Biochemist: The target is the arginine repressor from Actinomycetota: MTNRASRLALIQEIISVNNVSSQAEIVLLLARKGVTVTQATLSRDLEILGAVKITKGAAGLCYAIPDDGTGAPITRDASRLARAMTELAASVDYSANIVVVRTSPGAASYLASTIDRSGLDSIIGTVAGDDTVMLVTRDPAGGASVCQELQDLARA

The starting minibinder is: GAEELAEEILRELYRLLEKARGDMDDRVRRRIERNVARAVRAFARRPESEVAKELLLHYIYRAGKALPRKYRVEWFAWYLAVMEALQ

Computed backbone of the complex, before any changes:
């Protein structure tokens, strides 16, 4: 594995299956796979991948690559949700604390990921099918206000 | 252009899925093919759409998680190549 894309894919695999806490560990594991990098190159690679250190229970602080549903590093501003709603949402409706978004065919999981990453504290979480996102609001009666908020984003 | 890139993505999709034939559930393989191909076609229709590009990358990435481990590095390398080509 000798090109940048292949090297980055290997680093991601190493991070995903091992609890690695230092770049030196990653260099060693890459070398075991026949890939030699300097720490400067690895540092740039980790930056490209969006790797951060997070606490992984008893293993302590370890590298992880945040997953935003596209596989890209989380570098998004708030307008990503608005663009996704504008382009992909067909309808938004609610019942009590459940909001249902109908999407273009095949778009639900992506749209759900943009909702999950948007930082809307009023939303506990999402579930996506092929063309439907169901989300739960924090407020037991929050469906109407969250529904309106998402409808407003789709009109932006 | 974008039509040529879309054709290249489809060719690589089919090549990589064929390598995994026999090592994965055929229903999972067909779902991956359908979802990625649909996203490629959406991208080809609107190649300047950031949403269409991100949706395509989303489905390629998710498909990799459903593959047997021995195919994942090559698949993710392909994902990163597509990401670079879409920029």
């Amino acid at each position: 594995m000798t090109n940048r894309a292949s090297r980055l894919a290997l680093i991601q695999e190493i991070i995903s299956v091992n609890n690695v806490s230092s770049q030196a560990e990653i260099v060693l594991l890459l070398a075991r796979k026949g890939v030699t990098v300097t720490q400067a190159t690895l540092s740039r690679d980790l930056e490209i991948l969006g790797a951060v250190k997070i606490t992984k229970g008893a293993a302590g602080l370890c590298y992880a690559i945040p997953d935003d549903g596209t596989g890209a590093p989380i570098t998004r501003d708030a307008s990503r949700l608005a663009r996704a709603m504008t382009e992909l949402a067909a309808s938004v409706d609610y019942s009590a604390n459940i909001v249902v978004v109908r999407t273009s065919p095949g778009a639900a999981s992506y749209l759900a990921s943009t909702i999950d990453r948007s930082g809307l504290d009023s939303i506990i979480g999402t579930v996506a099918g092929d063309d439907t996102v169901m989300l739960v609001t924090r407020d037991p009666a929050g469906g109407a206000s969250v529904c309106q908020e998402l409808q407003d984003l789709a009109r932006a | 252009g974008a039509e040529e890139l879309a054709e290249e993505i489809l060719r690589e999709l089919y090549r990589l899925l064929e390598k995994a034939r026999g090592d994965m559930d055929d229903r999972v393989r067909r779902r991956i093919e359908r979802n990625v191909a649909r996203a490629v076609r959406a991208f080809a229709r609107r190649p300047e759409s950031e949403v269409a590009k991100e949706l395509l990358l989303h489905y390629i990435y998710r498909a990799g998680k459903a593959l047997p481990r021995k195919y994942r590095v090559e698949w993710f390398a392909w994902y990163l190549a597509v990401m670079e080509a879409l920029q």

Structural biologist: Every structure and binding outcome we discuss is a computed prediction, not a measurement.

Biochemist: The first trial swaps the binder's Y to F at position 61 and F to Y at position 76. What happens?

Structural biologist: Predicted binding is about the same, so neither is kept. On helix 3, Y61 lies against the target's D67, T70 and G71, whereas F61 meets Q12 and G69. On helix 4, residue 76 still touches the target's A9 and Q12 but leaves L49.

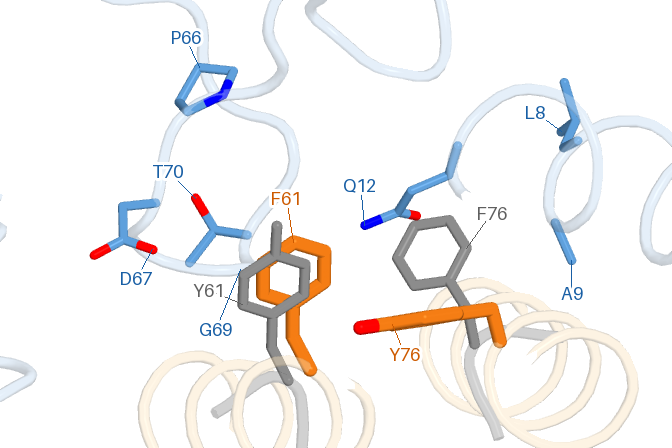
Y to F at position 61 and F to Y at position 76 near target A9, Q12 and G69, with old side chains gray, new ones orange and target residues blue. Here and below, any dashes link polar atoms that lie close in one sampled model; the description keeps to bonds found in a majority of the models.

Biochemist: What about E to Q at position 54 with A to L at position 77?

Structural biologist: That is a poorer predicted binder, with no reliable pose. E54 forms a salt bridge with the target's R80 and a hydrogen bond with its Y110, while A77 grazes its A5, S6 and A9. Either lost charge or added bulk could be responsible.

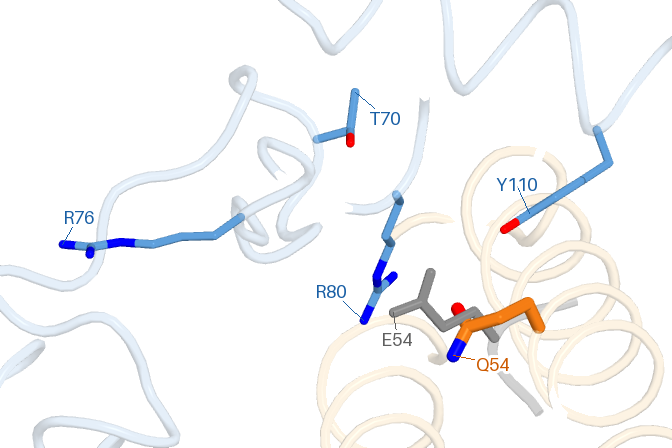
E to Q at position 54, near target R80 and Y110.

Biochemist: And L to T at position 57?

Structural biologist: Predicted binding hardly moves, and the starting design stays. This helix 3 leucine has no consistent target contact, and threonine only brushes the target's G69.

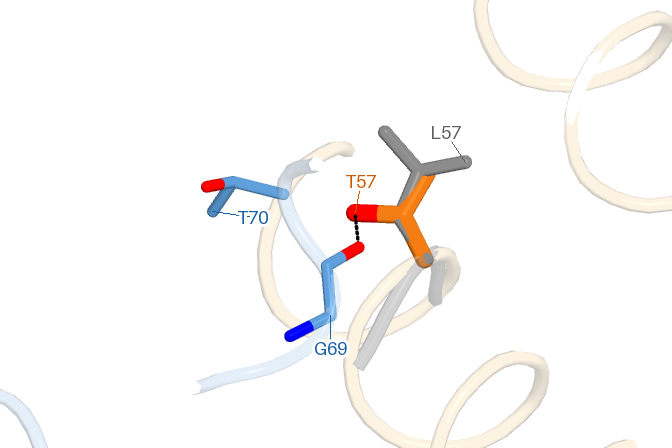
L to T at position 57 near target G69 and T70, with the old binder overlaid on the new pose.

Biochemist: How do H to F at position 58 and F to Y at position 76 fare?

Structural biologist: Together they are predicted to boost binding, giving the best design so far. F58 gives up histidine's hydrogen bonds to the target's S109 and Y110 backbone, but rests against both residues and reaches S113. Y76 has no stable contact here. A nonpolar ring may suit that target helix, though the pairing prevents crediting either swap alone.

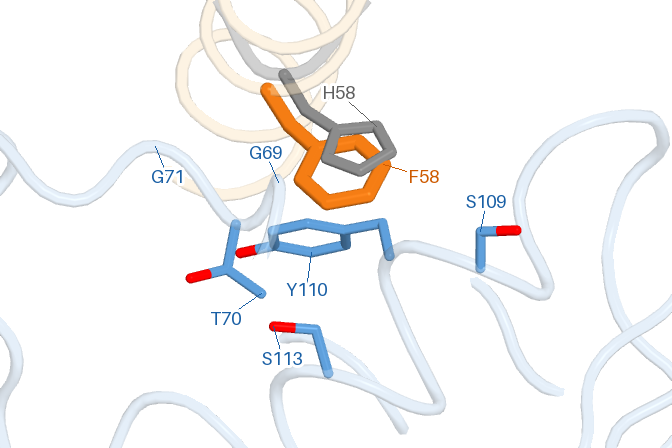
H to F at position 58, near target S109, Y110 and S113.

Biochemist: From there, what does S to Y at position 49 do?

Structural biologist: It is predicted to diminish binding sharply. This loop serine hydrogen-bonds to the target's E87, and with tyrosine the binder cannot be placed confidently. Tyrosine also has a hydroxyl, but probably holds it too far out.

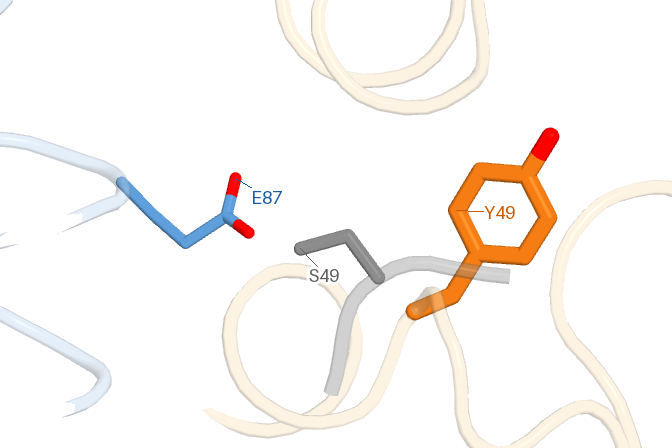
S to Y at position 49, near target E87.

Biochemist: And V to E at position 51?

Structural biologist: The result is a far poorer predicted binder, without a dependable pose. V51, on helix 3, nestles among the target's R83, A84, E87 and L88. Glutamate would presumably bury a negative charge there, close to the equally negative E87.

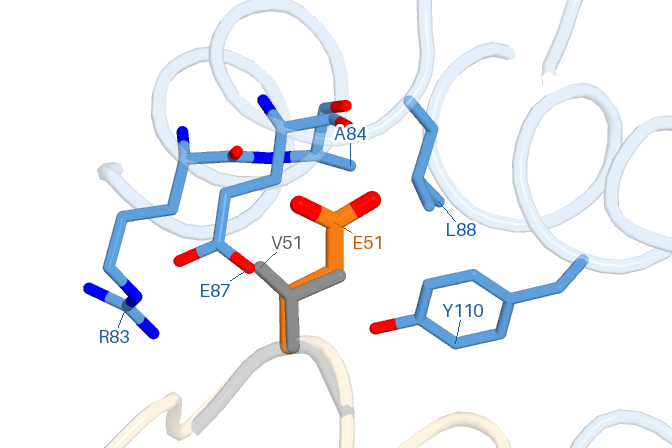
V to E at position 51 near target R83, A84, E87 and L88, with the variant overlaid on the earlier pose.

Biochemist: What comes of E to D at position 54 plus Y to H at position 59?

Structural biologist: They make a far better predicted binder, and both are carried forward. The shorter D54 keeps the salt bridge to the target's R80 and still touches Y110, without the hydrogen bond. H59 retains tyrosine's hydrogen bond to the target's G106 backbone but sheds its packing there. Elsewhere, binder R34 pairs with target D130, and binder Y61 hydrogen-bonds to target Q12. Smaller side chains may let helix 3 seat better, but their effects are not separated.

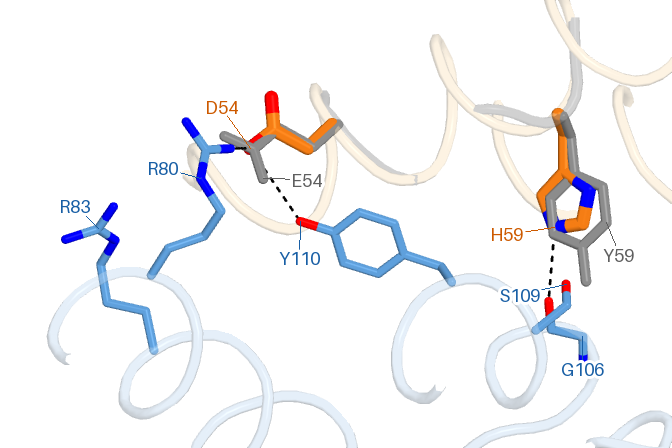
E to D at position 54 and Y to H at position 59, near target R80, G106 and Y110.

Biochemist: Then H to F at position 59?

Structural biologist: This swap is predicted to diminish binding. Phenylalanine only skims the target's G106 and S109, and binder R34 loses its salt bridge. Unlike histidine or tyrosine, its ring cannot hydrogen-bond to the G106 backbone, which likely matters.

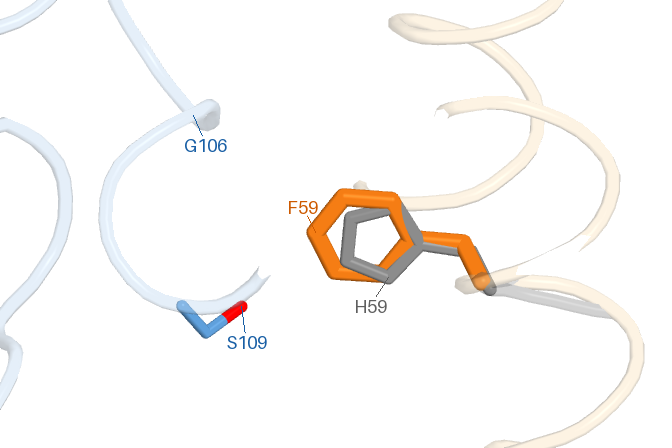
H to F at position 59, near target G106 and S109.

Biochemist: How about F to I at position 58 with K to Y at position 65?

Structural biologist: Predicted binding is greatly diminished, and no trustworthy pose emerges. The pair removes both the ring lying on the target's S109, Y110 and S113 and lysine's salt bridge to its D67. Either loss could contribute.

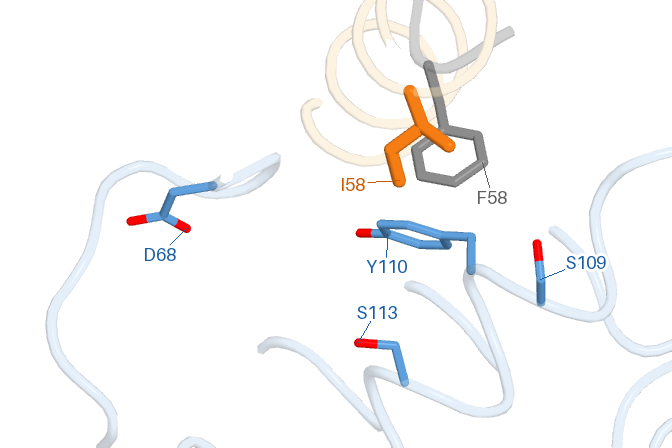
F to I at position 58, near target S109, Y110 and S113.

Biochemist: And R to E at position 38 with Y to H at position 76?

Structural biologist: It is a poorer predicted binder than the best design so far. On helix 2, R38 pairs with the target's D130, whereas E38 merely grazes P105. H76 keeps the contacts that Y76 now makes with the target's A9 and Q12, adding a hydrogen bond to Q12, while binder Y61 loses its own. Reversing a charge near D130 is a plausible cause, but is not tested alone.

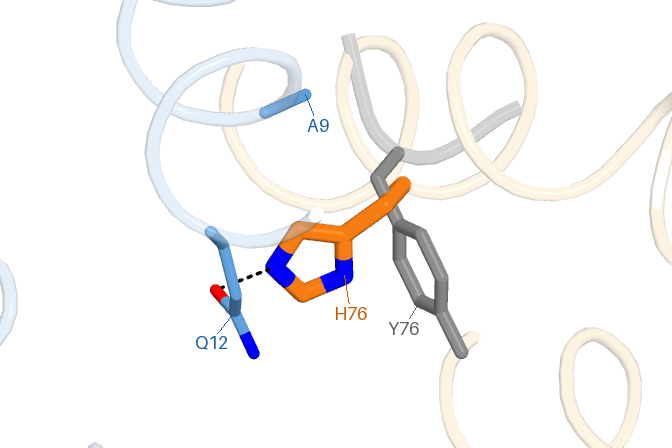
Y to H at position 76, near target A9 and Q12.

Biochemist: What does R to V at position 62 do?

Structural biologist: It leaves predicted binding essentially unchanged and is not kept. In this design arginine only brushes the target's D67, and valine just reaches its G69, so little seems to depend on this side chain.

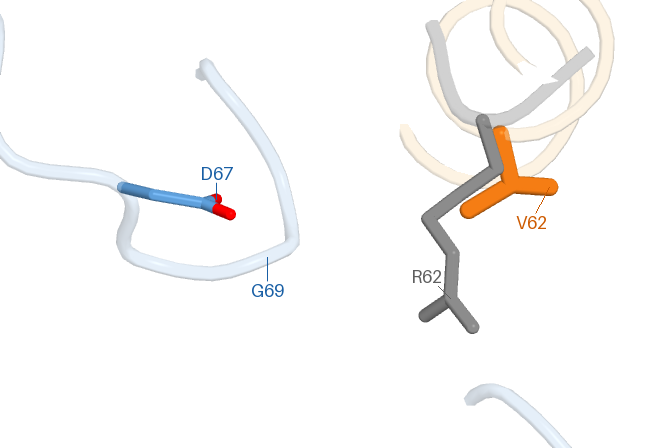
R to V at position 62, near target D67 and G69.

Biochemist: And R to M at position 34 with R to L at position 69?

Structural biologist: That is a comparable predicted binder, so both arginines stay. M34 loses the salt bridge to the target's D130, and L69, on helix 4, trades packing against its V17 for a glancing contact with E13. Both old contacts appear dispensable.

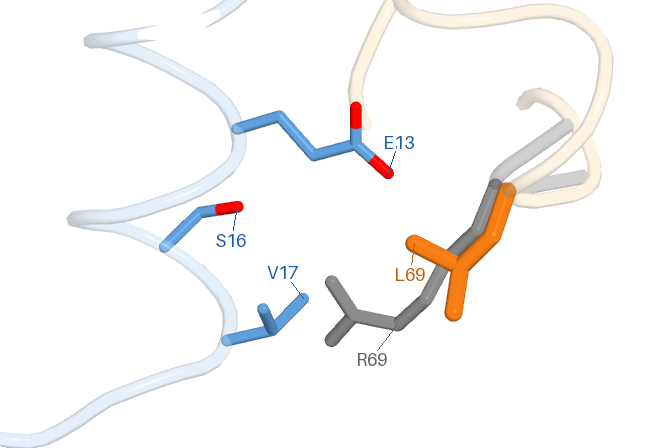
R to L at position 69, near target E13, S16 and V17.

Biochemist: What happens with L to Y at position 80?

Structural biologist: It is predicted to boost binding and joins the best design so far. On helix 4, leucine touches the target's L8, while tyrosine spreads across A5, L8, A9, Q12 and L49 and hydrogen-bonds to Q12. A ring with a polar tip seems to suit this largely nonpolar patch. Binder E84 also gains links to the target's T2 and R4, although binder R34 and Y61 lose theirs to D130 and Q12.

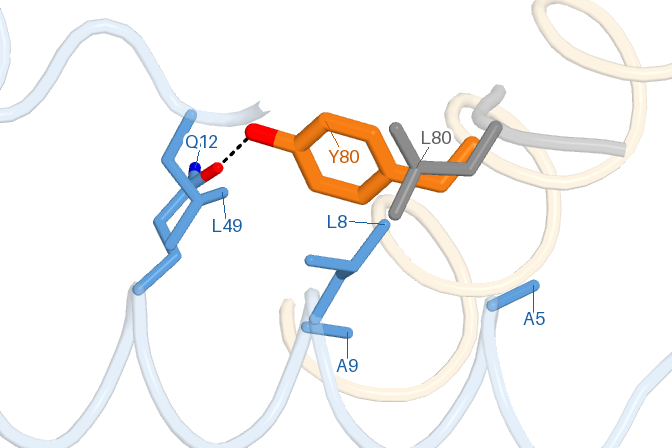
L to Y at position 80, near target A5, L8, A9, Q12 and L49.

Biochemist: And A to Q at position 77?

Structural biologist: Glutamine gives a poorer predicted binder. It keeps alanine's contact with the target's M1 and adds S6 and A9, so the contacts do not explain the decline.

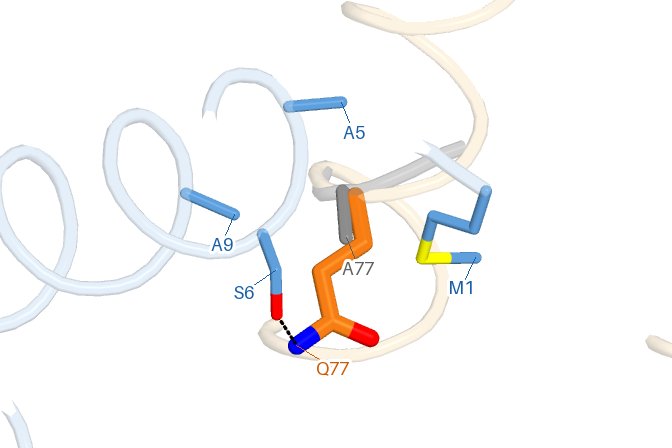
A to Q at position 77, near target M1, S6 and A9.

Biochemist: How does F to L at position 58 fare?

Structural biologist: It is predicted to diminish binding severely. F58 covers the target's G69, S109, Y110 and S113, while leucine meets only T70 and Y110. Being nonpolar is apparently not enough.

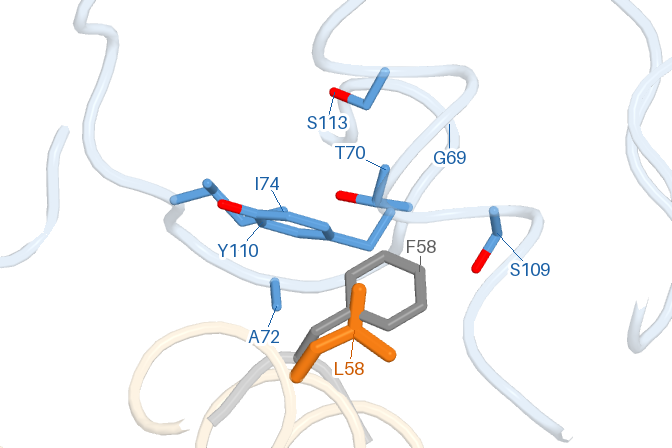
F to L at position 58, near target T70, S109, Y110 and S113.

Biochemist: And F to M at position 58?

Structural biologist: That too is a far poorer predicted binder. Methionine is long and flexible, yet retains only the target's Y110. As with leucine, this suggests that the surface needs a broad, flat ring.

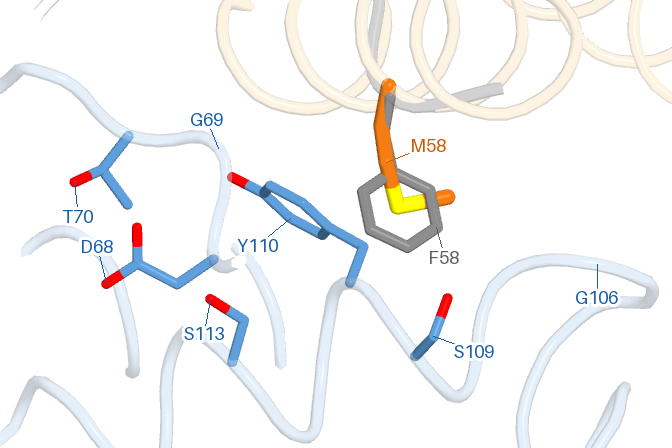
F to M at position 58, near target G69, S109, Y110 and S113.

Biochemist: Which design is best overall?

Structural biologist: The one carrying D54, F58, H59, Y76 and Y80. It is a far better predicted binder than the start, with a confidently modelled interface: GAEELAEEILRELYRLLEKARGDMDDRVRRRIERNVARAVRAFARRPESEVAKDLLLFHIYRAGKALPRKYRVEWYAWYYAVMEALQ

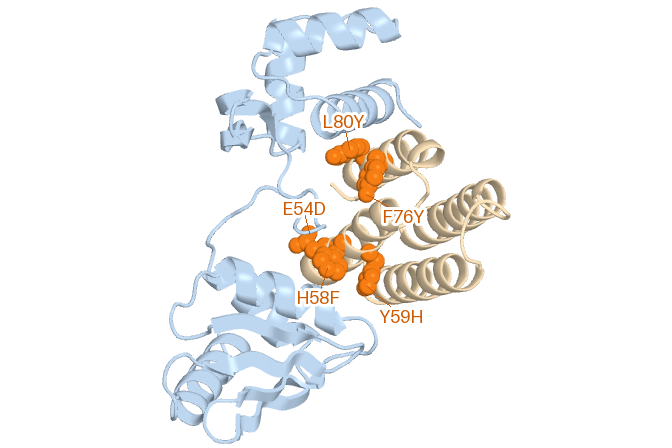
The final complex, with the target pale blue, the binder pale orange and side chains that differ from the start as orange spheres.

Biochemist: So what does this target want from a binder?

Structural biologist: The predictions favor two aromatic anchors: phenylalanine at position 58 against the target's S109, Y110 and S113, and tyrosine at 80 on the patch around its L8 and Q12. Near the target's E87, they favor a small hydrogen-bonding residue at 49 and a compact nonpolar one at 51. Position 59 appears to need a hydrogen bond to the target's G106 backbone, and does best as histidine paired with aspartate at 54. Alanine suits 77, and arginine at 38 facing the target's D130 looks worth keeping, though less certainly. Positions 34, 57, 61, 62 and 69 seem to tolerate the swaps tried.

The predictions argue against losing the ring at 58, adding bulk at 49 or 77, putting a negative charge at 51, or using a purely nonpolar ring at 59.